Nanobody variants against a cupin domain-containing protein

The target is a cupin domain-containing protein from Alteromonadales.

Target sequence: MLSVIQKTTKLQALFLPVLLLSVSACAGNNAQDQGNIVSLEEISAPADFDNVHLMALGSDKHASEYLIFIKKKVAAHYHAKHSEIVYILEGEGMMRLGDNKKRVKKGDYIRIPQGTVHAVEVSSKQPMKVLSVQTPEFEGQDRIFVKEG

Starting nanobody, numbered sequentially along the chain: ELQLVESGGGLVQAGGSLTVSCAASGRVTSNTAFGWSRQAPGKERELVAGISFVNIARYADSVKGRFTISRDNAKNTLYLQMNSLKPEDTAMYYCAAVTNNFIFISRLSGFDYWGQGTQVTVSG

Structure prediction before any mutation:
């Protein structure tokens, strides 16, 4: 605001960058949980991870959201108490969904119903990068692996 | 390995403010989420607040509107700013972290790493 010049030399010195540096992100005045607006396209995995790198994005009683990088594969499993959606942001692979196998790529949306066995094997040079949303809230225990056999 | 060291605890009058800090060292990456818990004498430990790598945070109902969790990813440091402190906020405050975990800061059992704690005492 240029008109503040009338006392810019008041040195909006008290522009108090501390407040602007509030790491509370875009959340309001701390009366609520804090959300954020994030460019997932600009988030990269660290250079050194073995197979799966998982970042929790957010969670509440309705849903849990993750950004997941996969170098090799995710073994066949299902969720007994959750539905999952997956949106592919980067990479390619072969995905099992129930009895079906299909190649998947950037832009694909996958709906994984509760109880549906799913797996993926990555075929691209770069890791597969996916947004995963579980409903309801995921508490880490509802992944039941099956034998590929 | 990941290590957590809390600091900044102390004695404060009711209605006052205090910020506690947690320095994380070792392997901290974008899959590291942090939280604060507390344990008052004779009480069970409770989750106070948690924050993801992308600065999405949740709070216990008892502290919403008074406490703010934040993180400085460049310094691997977690903060809890506590305002409008009450005697019932008196507790040992523990920093916690989880790496490569599907549990987003909703339960104490989801955290893999804990600090030694810093005491906050609210008088009056």
């Amino acid at each position: 605001m240029l008109s503040v010049i009338q006392k810019t030399t008041k040195l909006q010195a008290l522009f108090l960058p501390v407040l602007l540096l509030s790491v509370s992100a875009c959340a309001g005045n701390n009366a609520q949980d804090q959300g954020n607006i994030v460019s997932l396209e600009e988030i990269s995995a660290p250079a050194d991870f073995d197979n799966v790198h998982l970042m929790a994005l957010g969670s509440d009683k309705h849903a849990s959201e993750y950004l997941i990088f996969i170098k090799k594969k995710v073994a066949a499993h299902y969720h007994a108490k959750h539905s999952e959606i997956v949106y592919i942001l980067e990479g390619e692979g072969m995905m099992r969904l129930g009895d079906n196998k299909k190649r998947v790529k950037k832009g694909d949306y996958i709906r994984i119903p509760q109880g549906t066995v799913h797996a993926v094997e990555v075929s691209s040079k770069q890791p597969m990068k996916v947004l995963s949303v579980q409903t309801p809230e995921f508490e880490g225990q509802d992944r039941i692996f099956v034998k590929e056999g | 390995e990941l290590q957590l060291v809390e600091s900044g605890g102390g004695l404060v009058q009711a209605g006052g403010s205090l910020t506690v800090s947690c320095a994380a060292s070792g392997r901290v990456t974008s899959n590291t989420a942090f939280g604060w818990s507390r344990q008052a004498p004779g009480k069970e430990r409770e989750l106070v607040a948690g924050i993801s790598f992308v600065n999405i945070a949740r709070y216990a109902d008892s502290v919403k509107g008074r406490f703010t969790i934040s993180r400085d990813n460049a310094k691997n440091t977690l903060y809890l700013q506590m305002n409008s402190l009450k005697p019932e906020d008196t507790a040992m405050y523990y920093c916690a972290a989880v790496t490569n975990n599907f549990i987003f800061i909703s339960r104490l059992s989801g955290f893999d790493y804990w600090g030694q704690g810093t005491q906050v005492t609210v008088s009056g």

All structures and binding effects here are computed, so they are plausible estimates rather than measurements.

1. Changing binder V to Y at position 54, Y to H at 59 and N to G at 101 is predicted to make the binder far less sticky. In CDR2, V54 lies against target V38 and L57, and Y59 against target Q32 and D33, while N101 in CDR3 makes little contact. The variant has no reliable pose, though tyrosine may be too bulky for the valine's site. The starting sequence remains the parent, the best design so far.

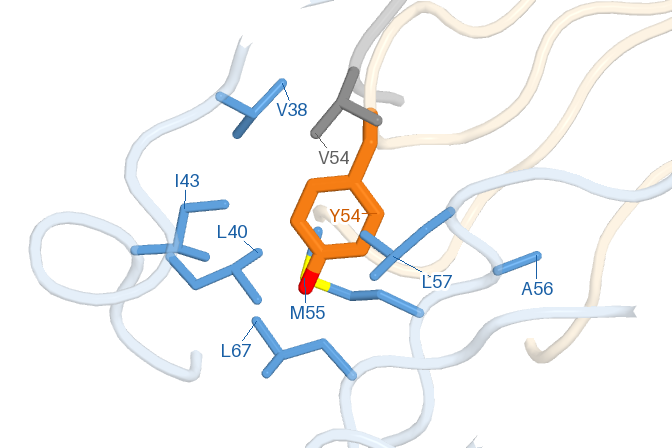
V to Y at 54, overlaid on the parent's pose near target V38 and L57, with the old side chain gray, the new orange and the target blue. In every panel, a dashed line is a polar contact in that particular model; a bond that most other predictions lack is treated as absent in the text.

2. N to D at position 31: predicted binding improves over the parent. This CDR1 residue goes from resting against target H53 to hydrogen bonding with it and touching target M55. A carboxylate plausibly makes a better partner for the histidine than a neutral amide does. The edit is kept.

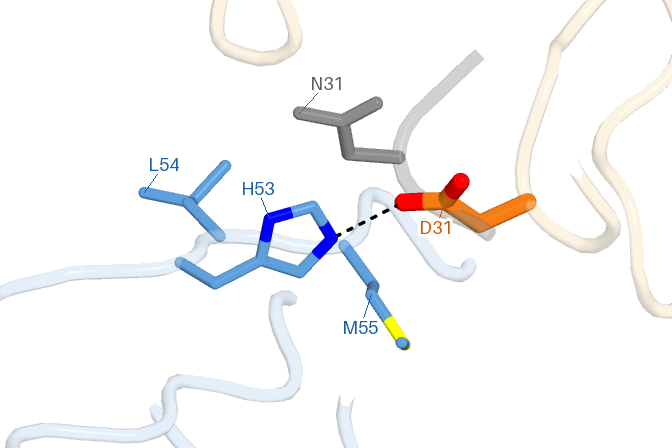
N to D at 31, beside target H53, L54 and M55.

3. Compared with the parent, the design carrying F to I at position 53, A to Q at 57 and F to H at 104 shows a large loss of predicted affinity. Binder F53 covers hydrophobic target I43, M55 and L57, binder A57 pairs backbones with target Q34, and F104 lies over target A56, G58 and S59. Without a dependable new pose the cause is uncertain, but lost aromatic cover at 53 is a candidate. The parent stays.

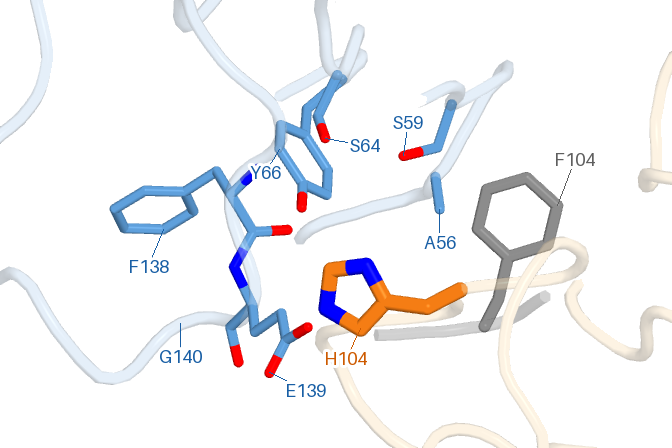
F to H at 104, near target A56, S59 and Y66.

4. Changing I to N at position 56 and F to G at 104 makes the modelled binder stickier. Where isoleucine only grazes the target, N56 hydrogen bonds to the backbone of target N36 and L57, suggesting that this spot suits a polar group. G104 gives up most of the ring's contacts, while binder S106 gains a hydrogen bond to target S59. Either edit could be responsible, and both carry forward.

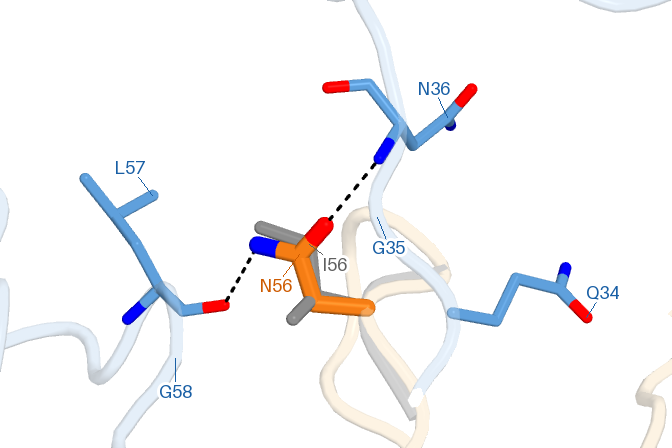
I to N at 56, near target N36 and L57, with the parent overlaid on the new pose.

5. N to H at position 56 and R to Y at 58: predicted binding deteriorates sharply, and the parent stays. The edits remove the amide that bonds to the target backbone and the arginine that bonds to target S59 and forms a salt bridge with target E137. No trustworthy pose emerges, but rings probably reproduce these directional interactions poorly.

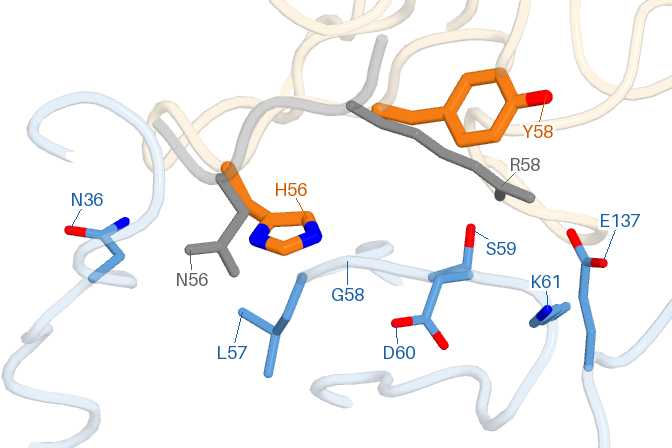
N to H at 56 and R to Y at 58, near target N36, S59 and E137.

6. The design with T to P at position 29 and N to G at 100 gains predicted affinity and becomes the parent. Position 29 makes no lasting contact either way, and G100 only brushes target H53 and L54. However, binder N101 gains hydrogen bonds to target V52 and H53, while F102 releases target L54 and Y66. Glycine may let CDR3 settle differently, although proline could also contribute.

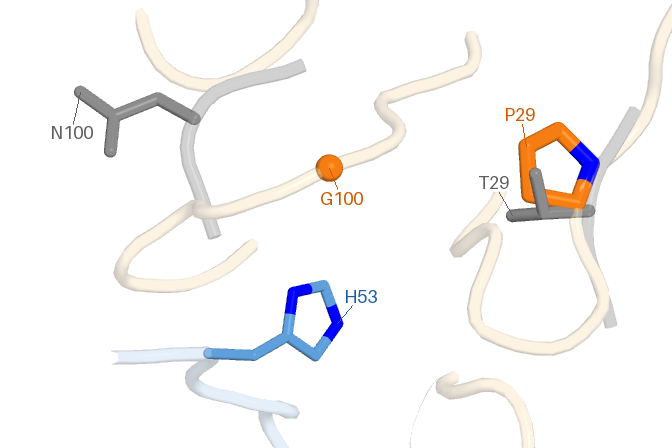
N to G at 100 and T to P at 29, with target H53 and the parent overlaid on the new pose.

7. Changing G to L at position 100 and I to L at 103 is expected to leave the binder far less sticky. I103 sits against target F138, E139 and G140, and its backbone bonds to target Y66. Neither leucine holds a contact, and binder N101 loses its bond to target L54. The loop seems sensitive to side-chain shape, and both edits are dropped.

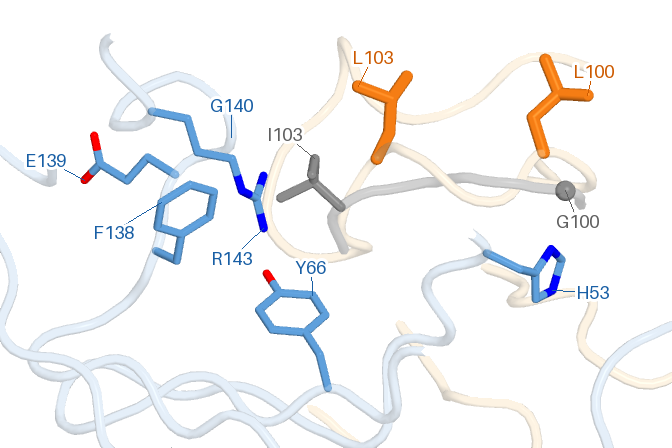
G to L at 100 and I to L at 103, near target H53, Y66 and F138.

8. A to Y at position 33, F to A at 102 and I to E at 103: computed binding improves. E103 keeps the backbone bond to target Y66, lies against target L54, Y66 and F138, and adds a salt bridge to target R143. Binder Y33 and A102 touch the target only lightly. The new charge pair is an appealing explanation, though it is not tested alone. All three edits carry forward.

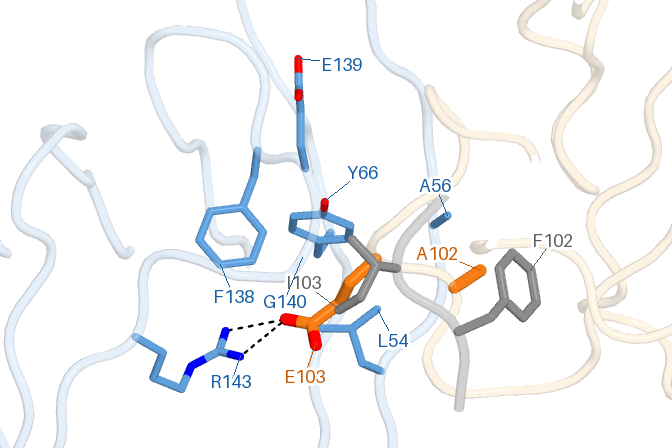
I to E at 103 and F to A at 102, near target Y66, F138 and R143.

9. Relative to the parent, the design with E to D at position 103 and R to S at 107 shows essentially unchanged predicted affinity. D103 retains the salt bridge to target R143 and adds a backbone bond to target G140, while S107 loses the salt bridge to target E139. Either that bridge matters little or the changes offset each other. The parent is retained.

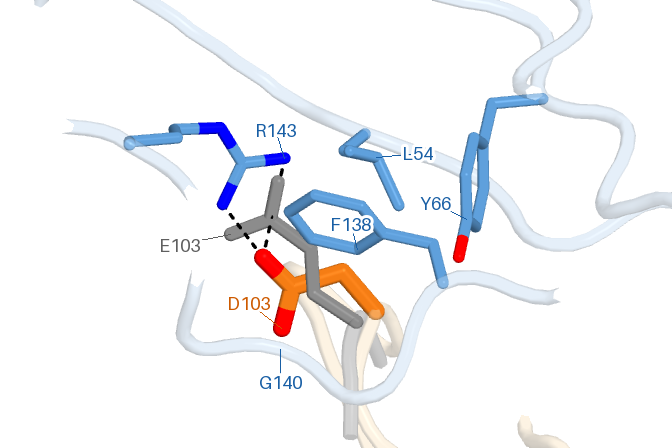
E to D at 103, near target Y66, G140 and R143.

10. Changing D to N at position 31, V to L at 54 and I to L at 105 renders the modelled binder less sticky. Positions 31 and 54 keep their contacts, and 105 remains marginal. Nearby, binder A57 and R58 lose hydrogen bonds to target Q34 and S59. The larger L54 may nudge CDR2, and reversing design 2 probably costs something too. None is kept.

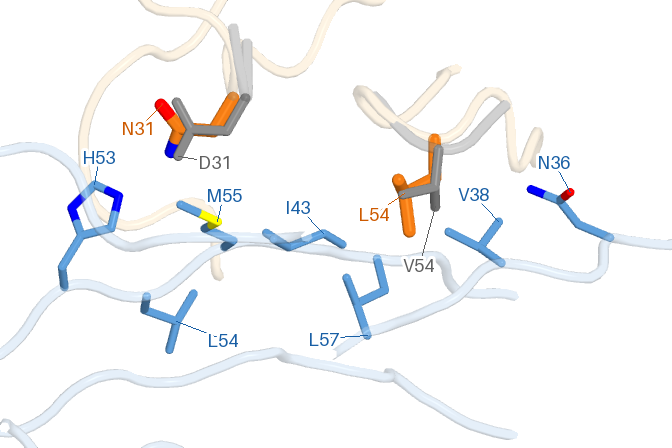
V to L at 54 and D to N at 31, near target V38, H53 and L57.

11. R to T at position 58 and N to F at 101: predicted binding weakens. T58 still bonds to target S59 but cannot form the salt bridge with target E137. F101 trades a backbone bond with target L54 for nonpolar contact with target V52 and L54. Either lost interaction could explain the decline, and the parent stands.

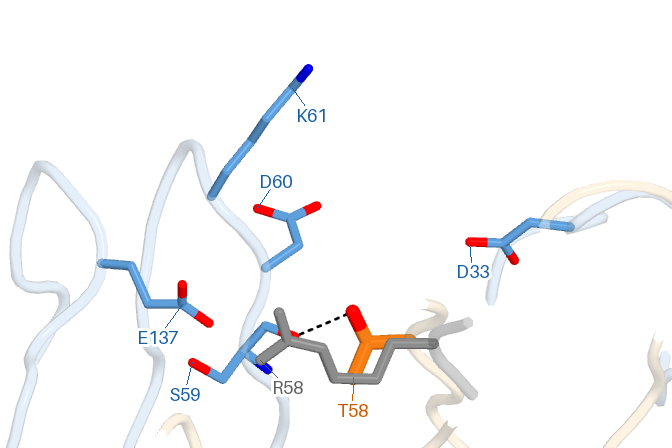
R to T at 58, near target S59 and E137.

12. The design carrying S to M at position 52 and R to N at 107 shows a large drop in predicted affinity. The small S52 bonds to the backbone of target L57, where methionine may not fit. The binder adopts a different pose, with M52 skimming target G140 and position 107 leaving target E139 for I144 and F145. Both edits are discarded.

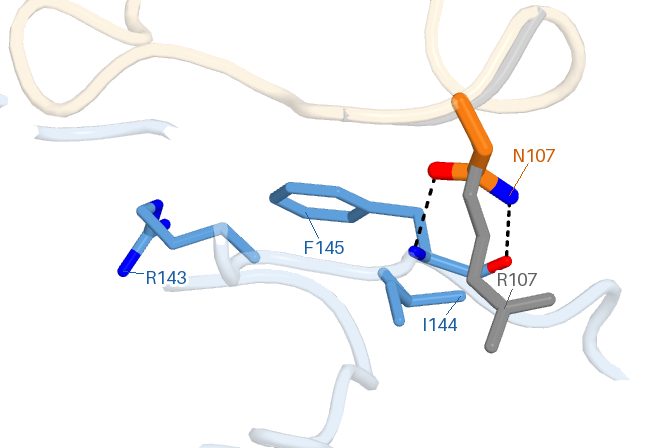
R to N at 107, near target I144 and F145, with the parent overlaid on the new pose.

13. Changing D to L at position 31 is predicted to make the binder much less sticky. Leucine touches target P46 and M55, but its side chain cannot hydrogen bond to target H53. This lone edit suggests that extra hydrophobic contact does not replace the polar interaction. D31 stays.

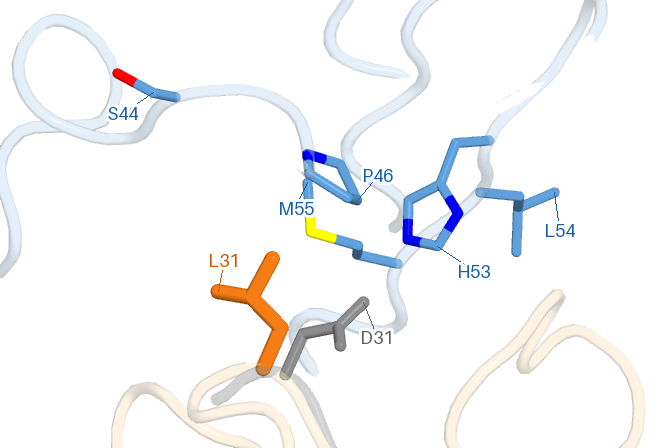
D to L at 31, near target P46, H53 and M55.

14. F to V at position 53 and S to R at 106: computed binding falls far below the parent's. R106 turns glancing contacts into salt bridges with target E137 and E139, but V53 no longer covers target I43, M55 and L57. As in design 3, losing the ring is a likely cause, although the arginine could also hurt. Neither edit is kept.

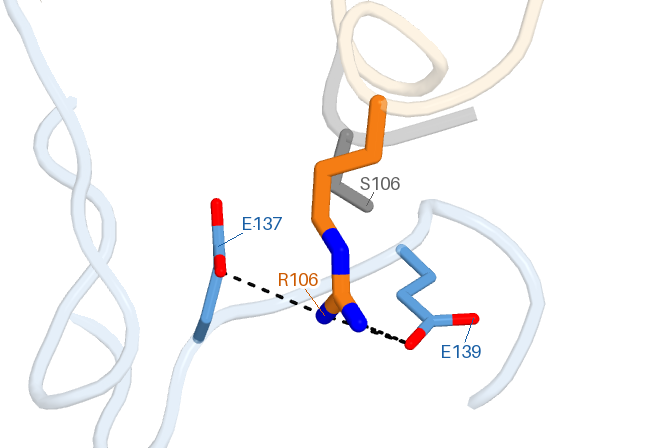
S to R at 106, beside target E137 and E139.

15. Against the parent, the design with S to G at position 52, R to N at 58 and E to R at 103 loses much predicted affinity. The replaced side chains bond to target L57, E137 and R143, respectively. The variant cannot be placed reliably, but R103 would be expected to repel target R143. The parent remains.

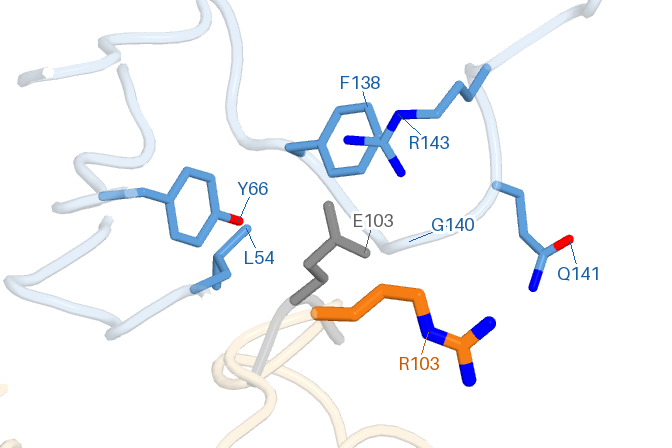
E to R at 103, overlaid on the parent's pose near target F138 and R143.

16. Changing V to N at position 54 and N to Q at 55 leaves the modelled binder far less sticky, with no credible pose. V54 nestles against target V38 and L57, whereas N55 hardly engages the target. A polar amide probably suits the valine's hydrophobic site poorly, and the edits are dropped.

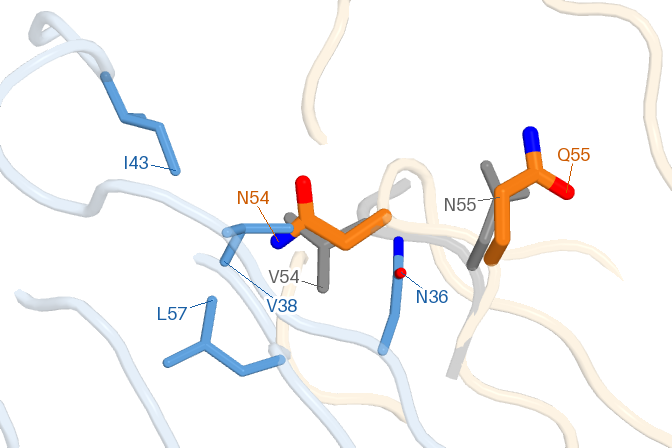
V to N at 54 and N to Q at 55, overlaid on the parent's pose near target N36, V38 and L57.

Design 8 is the best overall, with predicted binding far better than the start and a confidently modelled interface.

Its sequence is: ELQLVESGGGLVQAGGSLTVSCAASGRVPSDTYFGWSRQAPGKERELVAGISFVNNARYADSVKGRFTISRDNAKNTLYLQMNSLKPEDTAMYYCAAVTGNAEGISRLSGFDYWGQGTQVTVSG

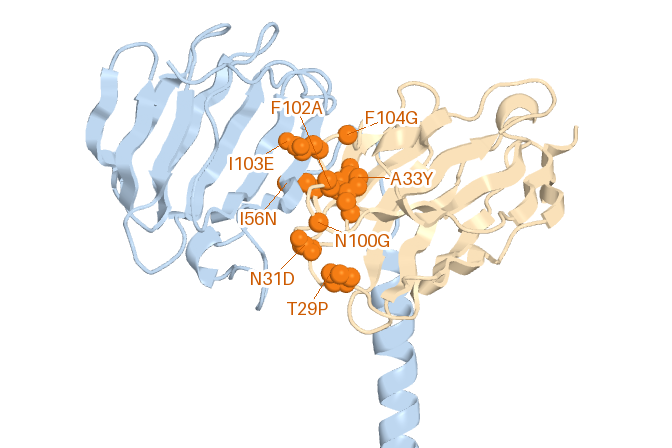
The final complex, with the target pale blue, the binder pale orange and side chains that differ from the start as orange spheres.

The predictions favor a binder whose CDR2 combines hydrophobic cover with precise polar contacts. Aromatic F53 and compact V54 cover target V38, I43, M55 and L57. Small, polar S52 and N56 bond to the target backbone, and positive R58 pairs with target E137. Binder A57, Y59 and framework K64 hold target Q34 and D33.

In the other loops, they favor aspartate at 31 facing target H53, an acidic residue at 103 facing target R143, and possibly glycine at 100, next to the backbone bond from N101 to target L54. Binder R107 pairs with target E139 but may be replaceable. They argue against leucine at 31 and, less directly because those edits come in groups, against bulk at 52, smaller side chains at 53, larger or polar ones at 54, losing the charge at 58 and reversing it at 103.